Q: Which surface of the target, a nucleotidyltransferase from Gemmatimonadota, does this antibody Fv cover?

Target: MRPPPRGHRPRLKPLGQPRAVVVRTDEHGEPVHVRIPGKPARRVAVVRERWRIDDEWWRQAISREYRSVVLDDGTVITLYHDLADGGWYVQRG

Starting Fv: VH: EVQLVESGGGLVQPGGSLRLSCEASEITISKRGMNWVRQAPGKGLEWVSIILANGQTFYADSVKGRFTISRDNSKNTMYLQMNSLRAEDTAVYYCARESPDLYFDFWGQGTLVTVSS VL: QSVLTQPPSVSAAPGQKVTISCSGSSSNIGDNDVSWYQQLPGTAPKLLIYDNNKRPSGIPDRFSGSKSGTSATLGITGLQTGDEADYYCGTAHEFEPGIVFGGGTKLTVL

A: It covers the strands carrying Val22, Arg24, His33 and Arg35, and nearby loops bearing Glu27, Arg43 and Gly86. Binder residues are marked VH or VL and numbered sequentially along each chain; unmarked residues are the target's. All structures are predicted, and each effect comes from comparing computed interfaces rather than from measurement. Each mutant is judged against the parent, the best design so far.

Q: The first mutant has VH Lys31Tyr, VH Phe58Val, VH Leu102Phe and VL Pro97Ser. The old residues respectively graze Glu27, rest on Val22, lie against Arg24 and His33, and hydrogen-bond to Arg24 through the backbone. Is predicted binding weaker or stronger?

A: Much weaker. No reliable pose emerges. Valine may cover Val22 less well than a ring does, but the four swaps can't be separated.

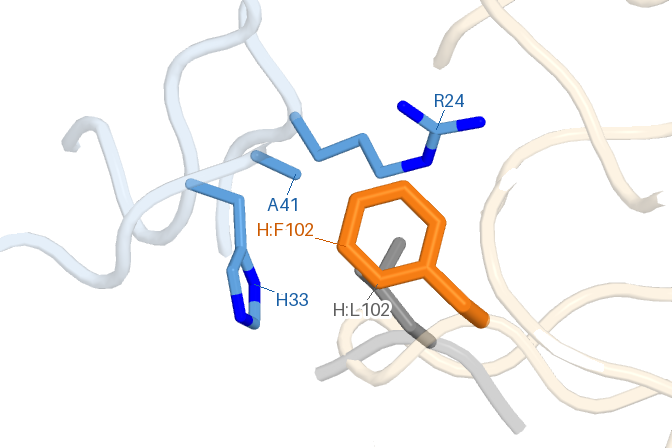
VH Leu102Phe near Arg24, His33 and Ala41, with the old side chain gray, the new one orange and target residues blue. Only one of the repeated predictions is pictured each time, with dashes for its possible hydrogen bonds; the text follows the consensus of the predictions, so the two can differ.

Q: Next come VH Phe58Trp, at the Val22 contact; VH Pro100Tyr, where proline nestles against Arg24, Thr25 and Val32; and VL Glu94Lys, whose backbone bonds to Arg35. Is this predicted to be a better binder?

A: No, a far poorer one, with no dependable placement. Larger rings may crowd the strands, and lysine brings positive charge toward an arginine-rich surface.

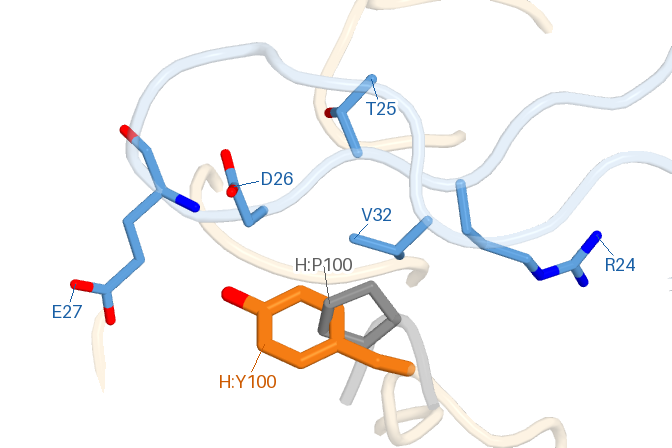
VH Pro100Tyr beside Arg24, Thr25 and Val32.

Q: VH Leu102Trp alone replaces the leucine against Arg24 and His33. Does the prediction rate it better, worse or a tie?

A: Much worse. The model can't settle on a pose. The double ring is plausibly too bulky for this spot.

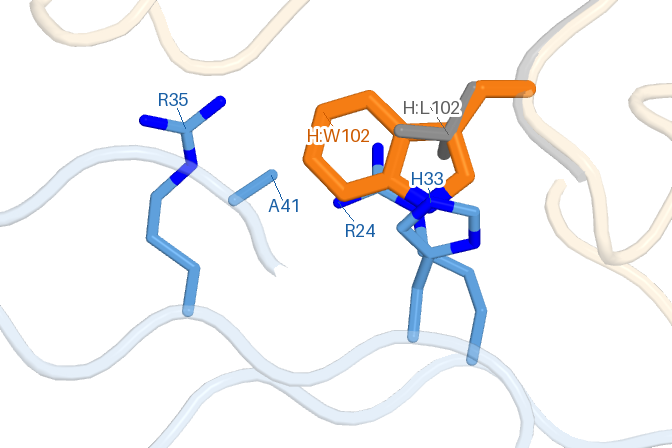
VH Leu102Trp, overlaid on the parent's pose, near Arg24 and His33.

Q: Consider VH Leu52Glu, VH Phe58Val and VL Pro97Thr. Leucine rests on Arg24, phenylalanine on Val22, and proline's backbone bonds to Arg24. Is the set expected to benefit binding?

A: No, it is strongly detrimental, leaving the pose uncertain. Glutamate might seem to suit Arg24, but the mutant gives up hydrophobic surface, which may matter more.

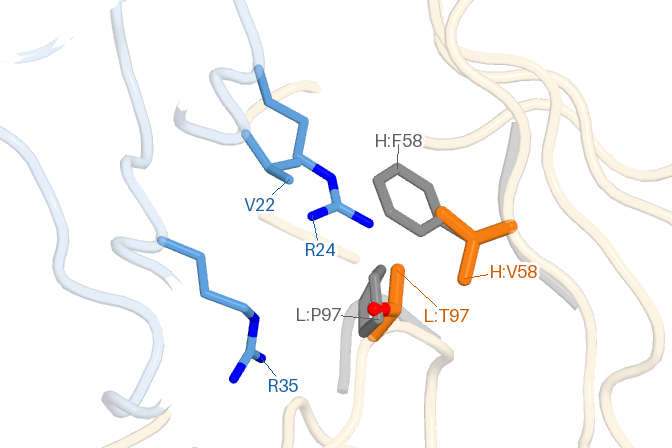
VL Pro97Thr and VH Phe58Val, overlaid on the parent's pose, with Val22, Arg24 and Arg35.

Q: VH Arg32 forms a salt bridge with Glu27. After VH Arg32Met, how well is the Fv predicted to bind?

A: Probably better than before. Methionine lies against Asp26 and Glu27. An exposed salt bridge often gains little over contact with water, so a flexible, uncharged side chain may fit this loop better. This mutant becomes the parent.

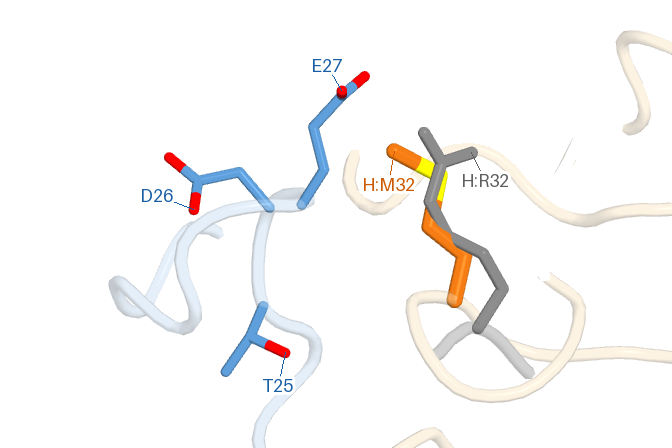
VH Arg32Met beside Thr25, Asp26 and Glu27.

Q: Now take VH Asn54Ser, VH Leu102Tyr, VL Glu94Ser and VL Pro97Asp. Asparagine bonds to Gly86's backbone, leucine touches Arg24 and His33, and the VL pair make backbone bonds to Arg35 and Arg24, respectively. Is this a predicted downgrade?

A: No, an upgrade, and all four carry forward. VL Asp97 keeps the Arg24 bond, touches Val22 and adds a salt bridge to Arg35. VL Ser94 meets Pro40 and pairs backbones with Ala41, while VL Phe95 gains Gly38 and Lys39. VH Tyr102 retains leucine's partners, and VH Asp101 gains His33, though VH Ser54 only skims the Gly86 region.

VL Asp51 loses a salt bridge to Arg43, and VL Glu96 a backbone bond to Arg35. The new charge pair and closer loop contact may outweigh these losses, but no single swap can take the credit.

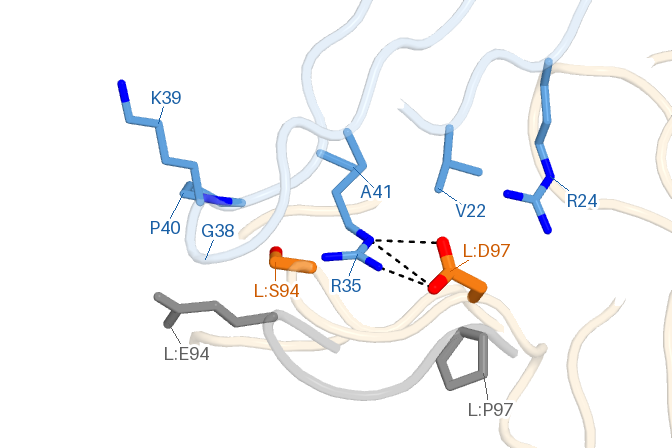
VL Glu94Ser and VL Pro97Asp with Val22, Arg24, Arg35, Pro40 and Ala41.

Q: What about VH Ser54Tyr, VH Asp101Glu and VL Ser94Tyr? They alter the light touch near Gly86, the Arg43 salt bridge and the Pro40–Ala41 contact. Stronger or weaker in the model?

A: Far weaker, without a trustworthy pose. All three side chains grow, so crowding is a reasonable guess.

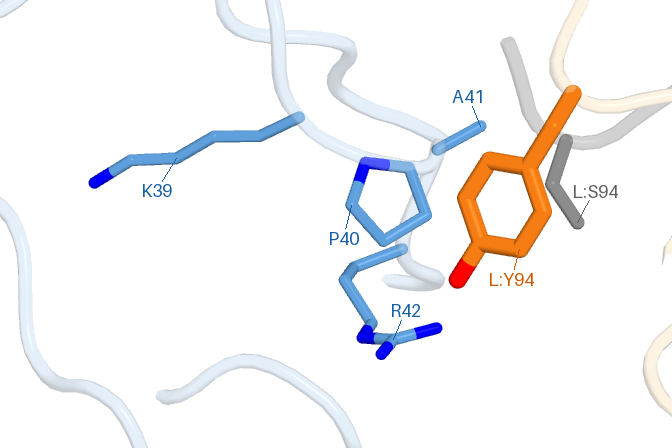
VL Ser94Tyr, overlaid on the parent's pose, near Pro40 and Ala41.

Q: Another mutant combines VH Ser54Leu, near Gly86; VH Gln56Tyr, on Val22; and VH Tyr102Arg, on Arg24 and His33. Does it outbind the parent in the prediction?

A: No, it falls far short, and its placement is unresolved. Arginine facing Arg24 could be repelled, though the other swaps may contribute.

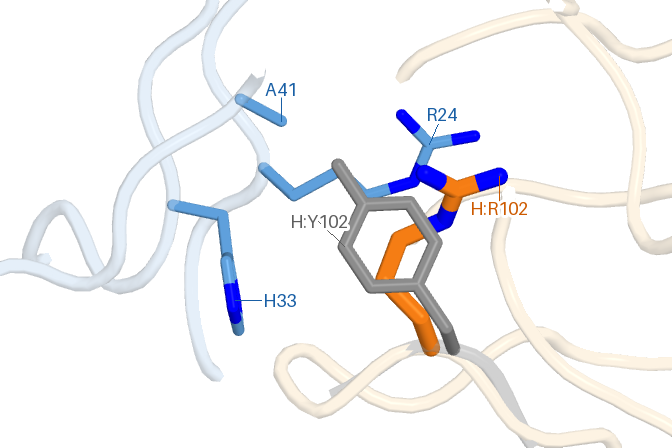
VH Tyr102Arg, overlaid on the parent's pose, near Arg24 and His33.

Q: Take VH Asp101Ser with VL Phe95Ser, Glu96Gly and Asp97Pro. The aspartates pair with Arg43 and Arg35, respectively, phenylalanine covers Gly38 to Pro40, and glutamate brushes Arg35. Is the computed result better, worse or tied?

A: Much worse. VH Ser101 hydrogen-bonds to Arg43 and VL Pro97 keeps the Arg24 bond, but both salt bridges go, as do the ring's contacts and the backbone bond to Ala41. Gains elsewhere, including VL Asp51 pairing with Arg43 again, apparently can't compensate.

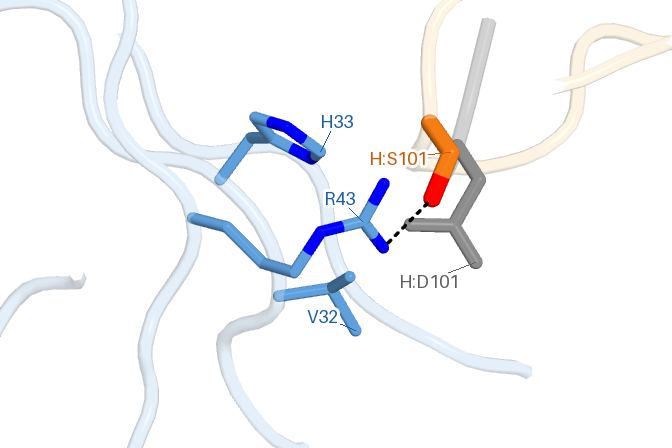
VH Asp101Ser with Val32, His33 and Arg43.

Q: VL Ile99 has no consistent contact with the target. Is VL Ile99Leu predicted to be beneficial?

A: No, it is essentially inconsequential. Leucine makes no lasting contact either, as might be expected of a conservative swap there. The parent stays.

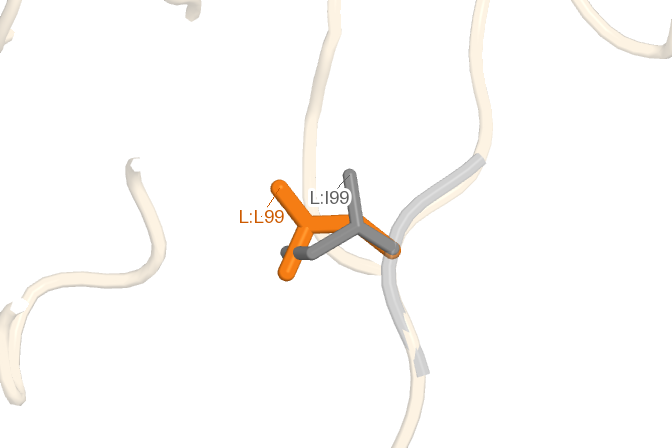
VL Ile99Leu, with no target residue close enough to show.

Q: VH Leu52 rests on Arg24, VH Glu98 forms a salt bridge with it, and VL Asp97 pairs with Arg35. How does modelled binding fare after VH Leu52Trp, VH Glu98Gln and VL Asp97Leu?

A: Probably far less well than before. No convincing pose remains. Two arginines lose their acidic partners while bulk is added beside Arg24, and either change could hurt.

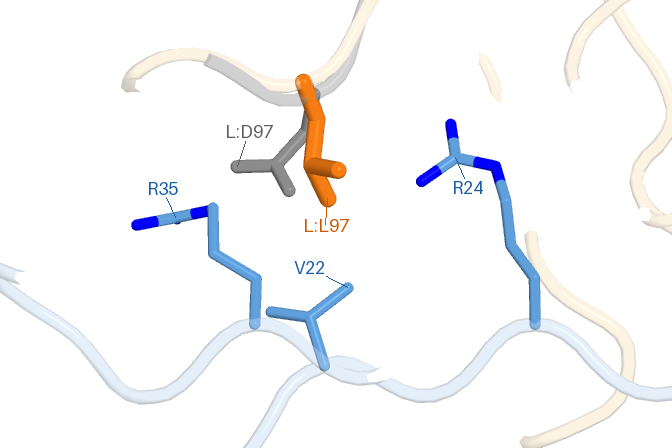
VL Asp97Leu, overlaid on the parent's pose, with Val22, Arg24 and Arg35.

Q: Next are VH Pro100Leu, VH Tyr102Asp and VL Glu96Ser. Proline fits against Arg24 to Asp26 and Val32, with a backbone bond to His33; tyrosine covers Arg24 and His33; glutamate grazes Arg35. Is a downgrade predicted?

A: Yes, a large one, with no clear docking position. Losing proline's rigidity and tyrosine's broad face may undo the fit of CDR-H3.

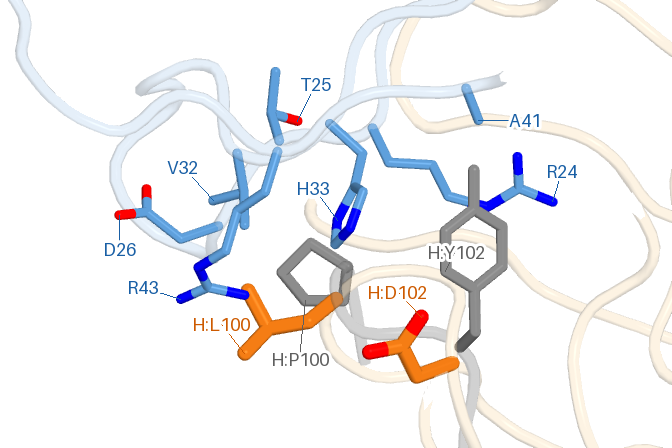
VH Pro100Leu and VH Tyr102Asp, overlaid on the parent's pose, with Arg24, Val32 and His33.

Q: Suppose VH Ser54Asp and Asp101Ser join VL Ser94Gly and Asp97Ser. The old residues respectively skim Gly86, pair with Arg43, hold Pro40 and Ala41, and pair with Arg35. Is predicted binding weaker or stronger?

A: Much weaker. VH Asp54 reaches Trp88 and a few other contacts appear, but VL Gly94 loses hold of the target. The new serines hydrogen-bond to Arg43 and Arg35, probably poor substitutes for salt bridges.

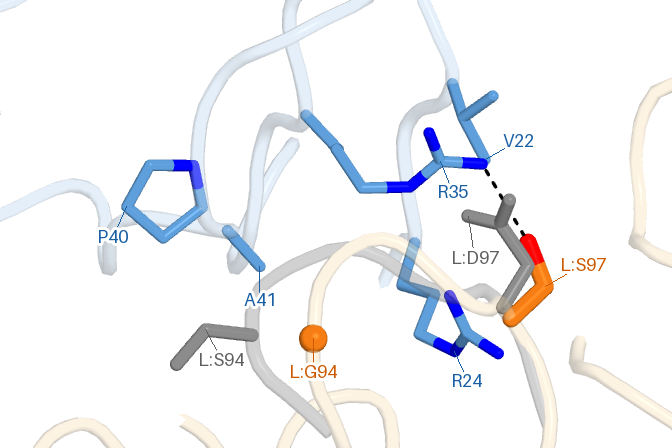
VL Asp97Ser and VL Ser94Gly with Arg24, Arg35, Pro40 and Ala41.

Q: Try VH Ser54Asn, near Gly86; VH Phe58Val, on Val22; VH Tyr102His, on Arg24 and His33; and VL Asp97Thr, at the Arg35 salt bridge. Does the model make this the better binder?

A: No, it is much poorer and has no assured pose. Asparagine merely restores a starting residue, so the lost charge and reduced aromatic surface are likelier causes.

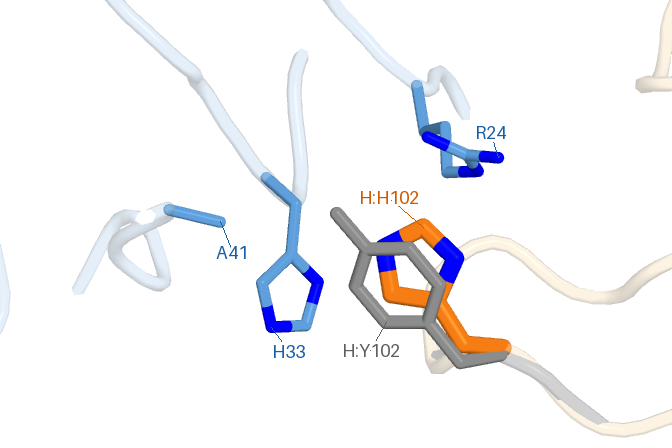
VH Tyr102His, overlaid on the parent's pose, near Arg24 and His33.

Q: VH Ile50Leu, VH Ser54Ile and VL Glu96Asp change residues that only brush Arg24, the Gly86 region and Arg35, respectively. Is the prediction better, worse or level?

A: Much worse, with the pose in doubt. Such faint contacts don't explain it, although branched isoleucine may be awkward in the CDR-H2 turn.

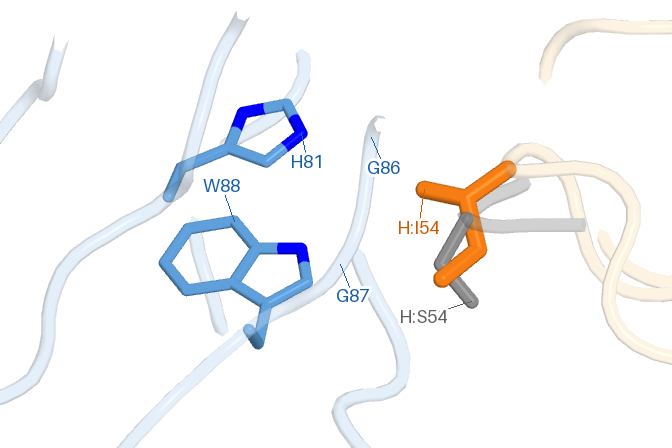
VH Ser54Ile near His81, Gly86, Gly87 and Trp88.

Q: VL His93 makes no persistent target contact in this parent. Should VL His93Asp help, according to the model?

A: No, it is highly detrimental. Aspartate scarcely reaches Arg35, while VL Ser94 loses its bond to Ala41 and VL Phe95 loses Gly38 and Lys39. Histidine may therefore support the shape of CDR-L3, positioning its neighbours.

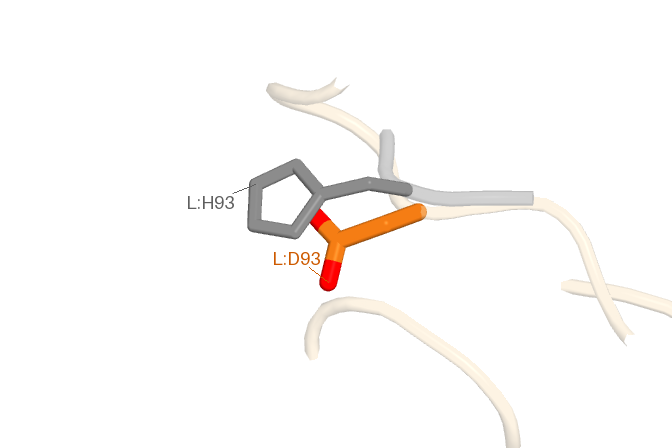
VL His93Asp, with no target residue close enough to show.

Q: VL Asn32Leu, Ala92Gly and Ile99Leu all replace residues without regular target contacts. How well is this mutant expected to bind?

A: Probably better than before, and it becomes the parent. VL Leu32 grazes His33, VL Leu99 grazes Arg24, and VL Gly92 touches nothing consistently. VL Asp97 now also lies against Arg35, while VH Asp101 loses His33 and VL Phe95 loses Gly38. These shifts don't clearly explain the gain. Since VL Ile99Leu alone is neutral, the other swaps or the combination may help the loops settle.

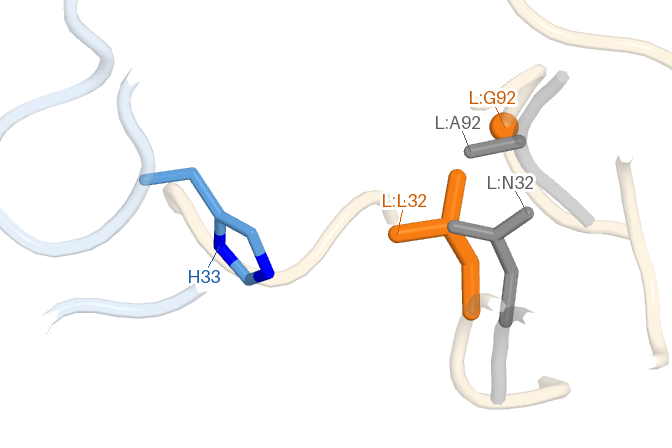
VL Asn32Leu and VL Ala92Gly, shown with His33.

Q: VH Tyr102Glu replaces the ring lying on Arg24 and His33. Is that a computed downgrade?

A: Yes, a steep one, and no credible pose is found. Despite the nearby arginine, this position seems to need a suitably sized packing surface, which leucine and tyrosine provide, more than a negative charge.

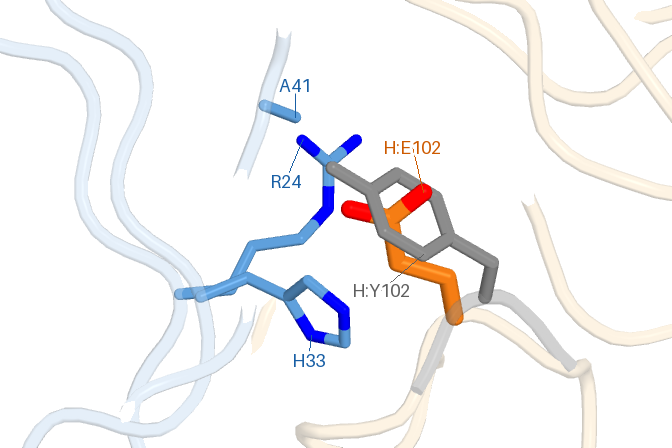
VH Tyr102Glu, overlaid on the parent's pose, near Arg24 and His33.

Q: Which design is best overall?

A: The one with VH Arg32Met, Asn54Ser and Leu102Tyr, plus VL Asn32Leu, Ala92Gly, Glu94Ser, Pro97Asp and Ile99Leu. It is predicted to bind far better than the start, with a confidently modelled interface.

Its sequence: VH: EVQLVESGGGLVQPGGSLRLSCEASEITISKMGMNWVRQAPGKGLEWVSIILASGQTFYADSVKGRFTISRDNSKNTMYLQMNSLRAEDTAVYYCARESPDYYFDFWGQGTLVTVSS VL: QSVLTQPPSVSAAPGQKVTISCSGSSSNIGDLDVSWYQQLPGTAPKLLIYDNNKRPSGIPDRFSGSKSGTSATLGITGLQTGDEADYYCGTGHSFEDGLVFGGGTKLTVL

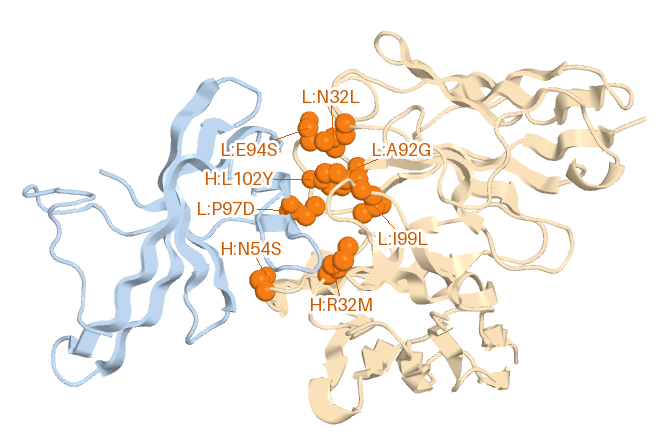
The final complex, with the target pale blue, the binder pale orange and side chains that differ from the start as orange spheres.

Q: What does this target want from a binder?

A: The predictions favor acids placed to meet its arginines: VH Glu98 at Arg24, VH Asp101 at Arg43 and VL Asp97 at Arg35. Close packing surrounds them, with VH Leu52, Pro100 and Tyr102 around Arg24, and VH Gln56 and Phe58 on Val22. VH Met32 suits Asp26 and Glu27, with VH Arg97 supplying a salt bridge to the latter. Small VL Ser94 and aromatic VL Phe95 hold the Pro40 loop, apparently supported by VL His93.

The clearest things to avoid are tryptophan or glutamate at VH position 102 and aspartate at VL position 93. Evidence from combined swaps, which is less certain, also argues against removing the paired acids, replacing VH Pro100 or Phe58, or putting bulky side chains at VH position 54.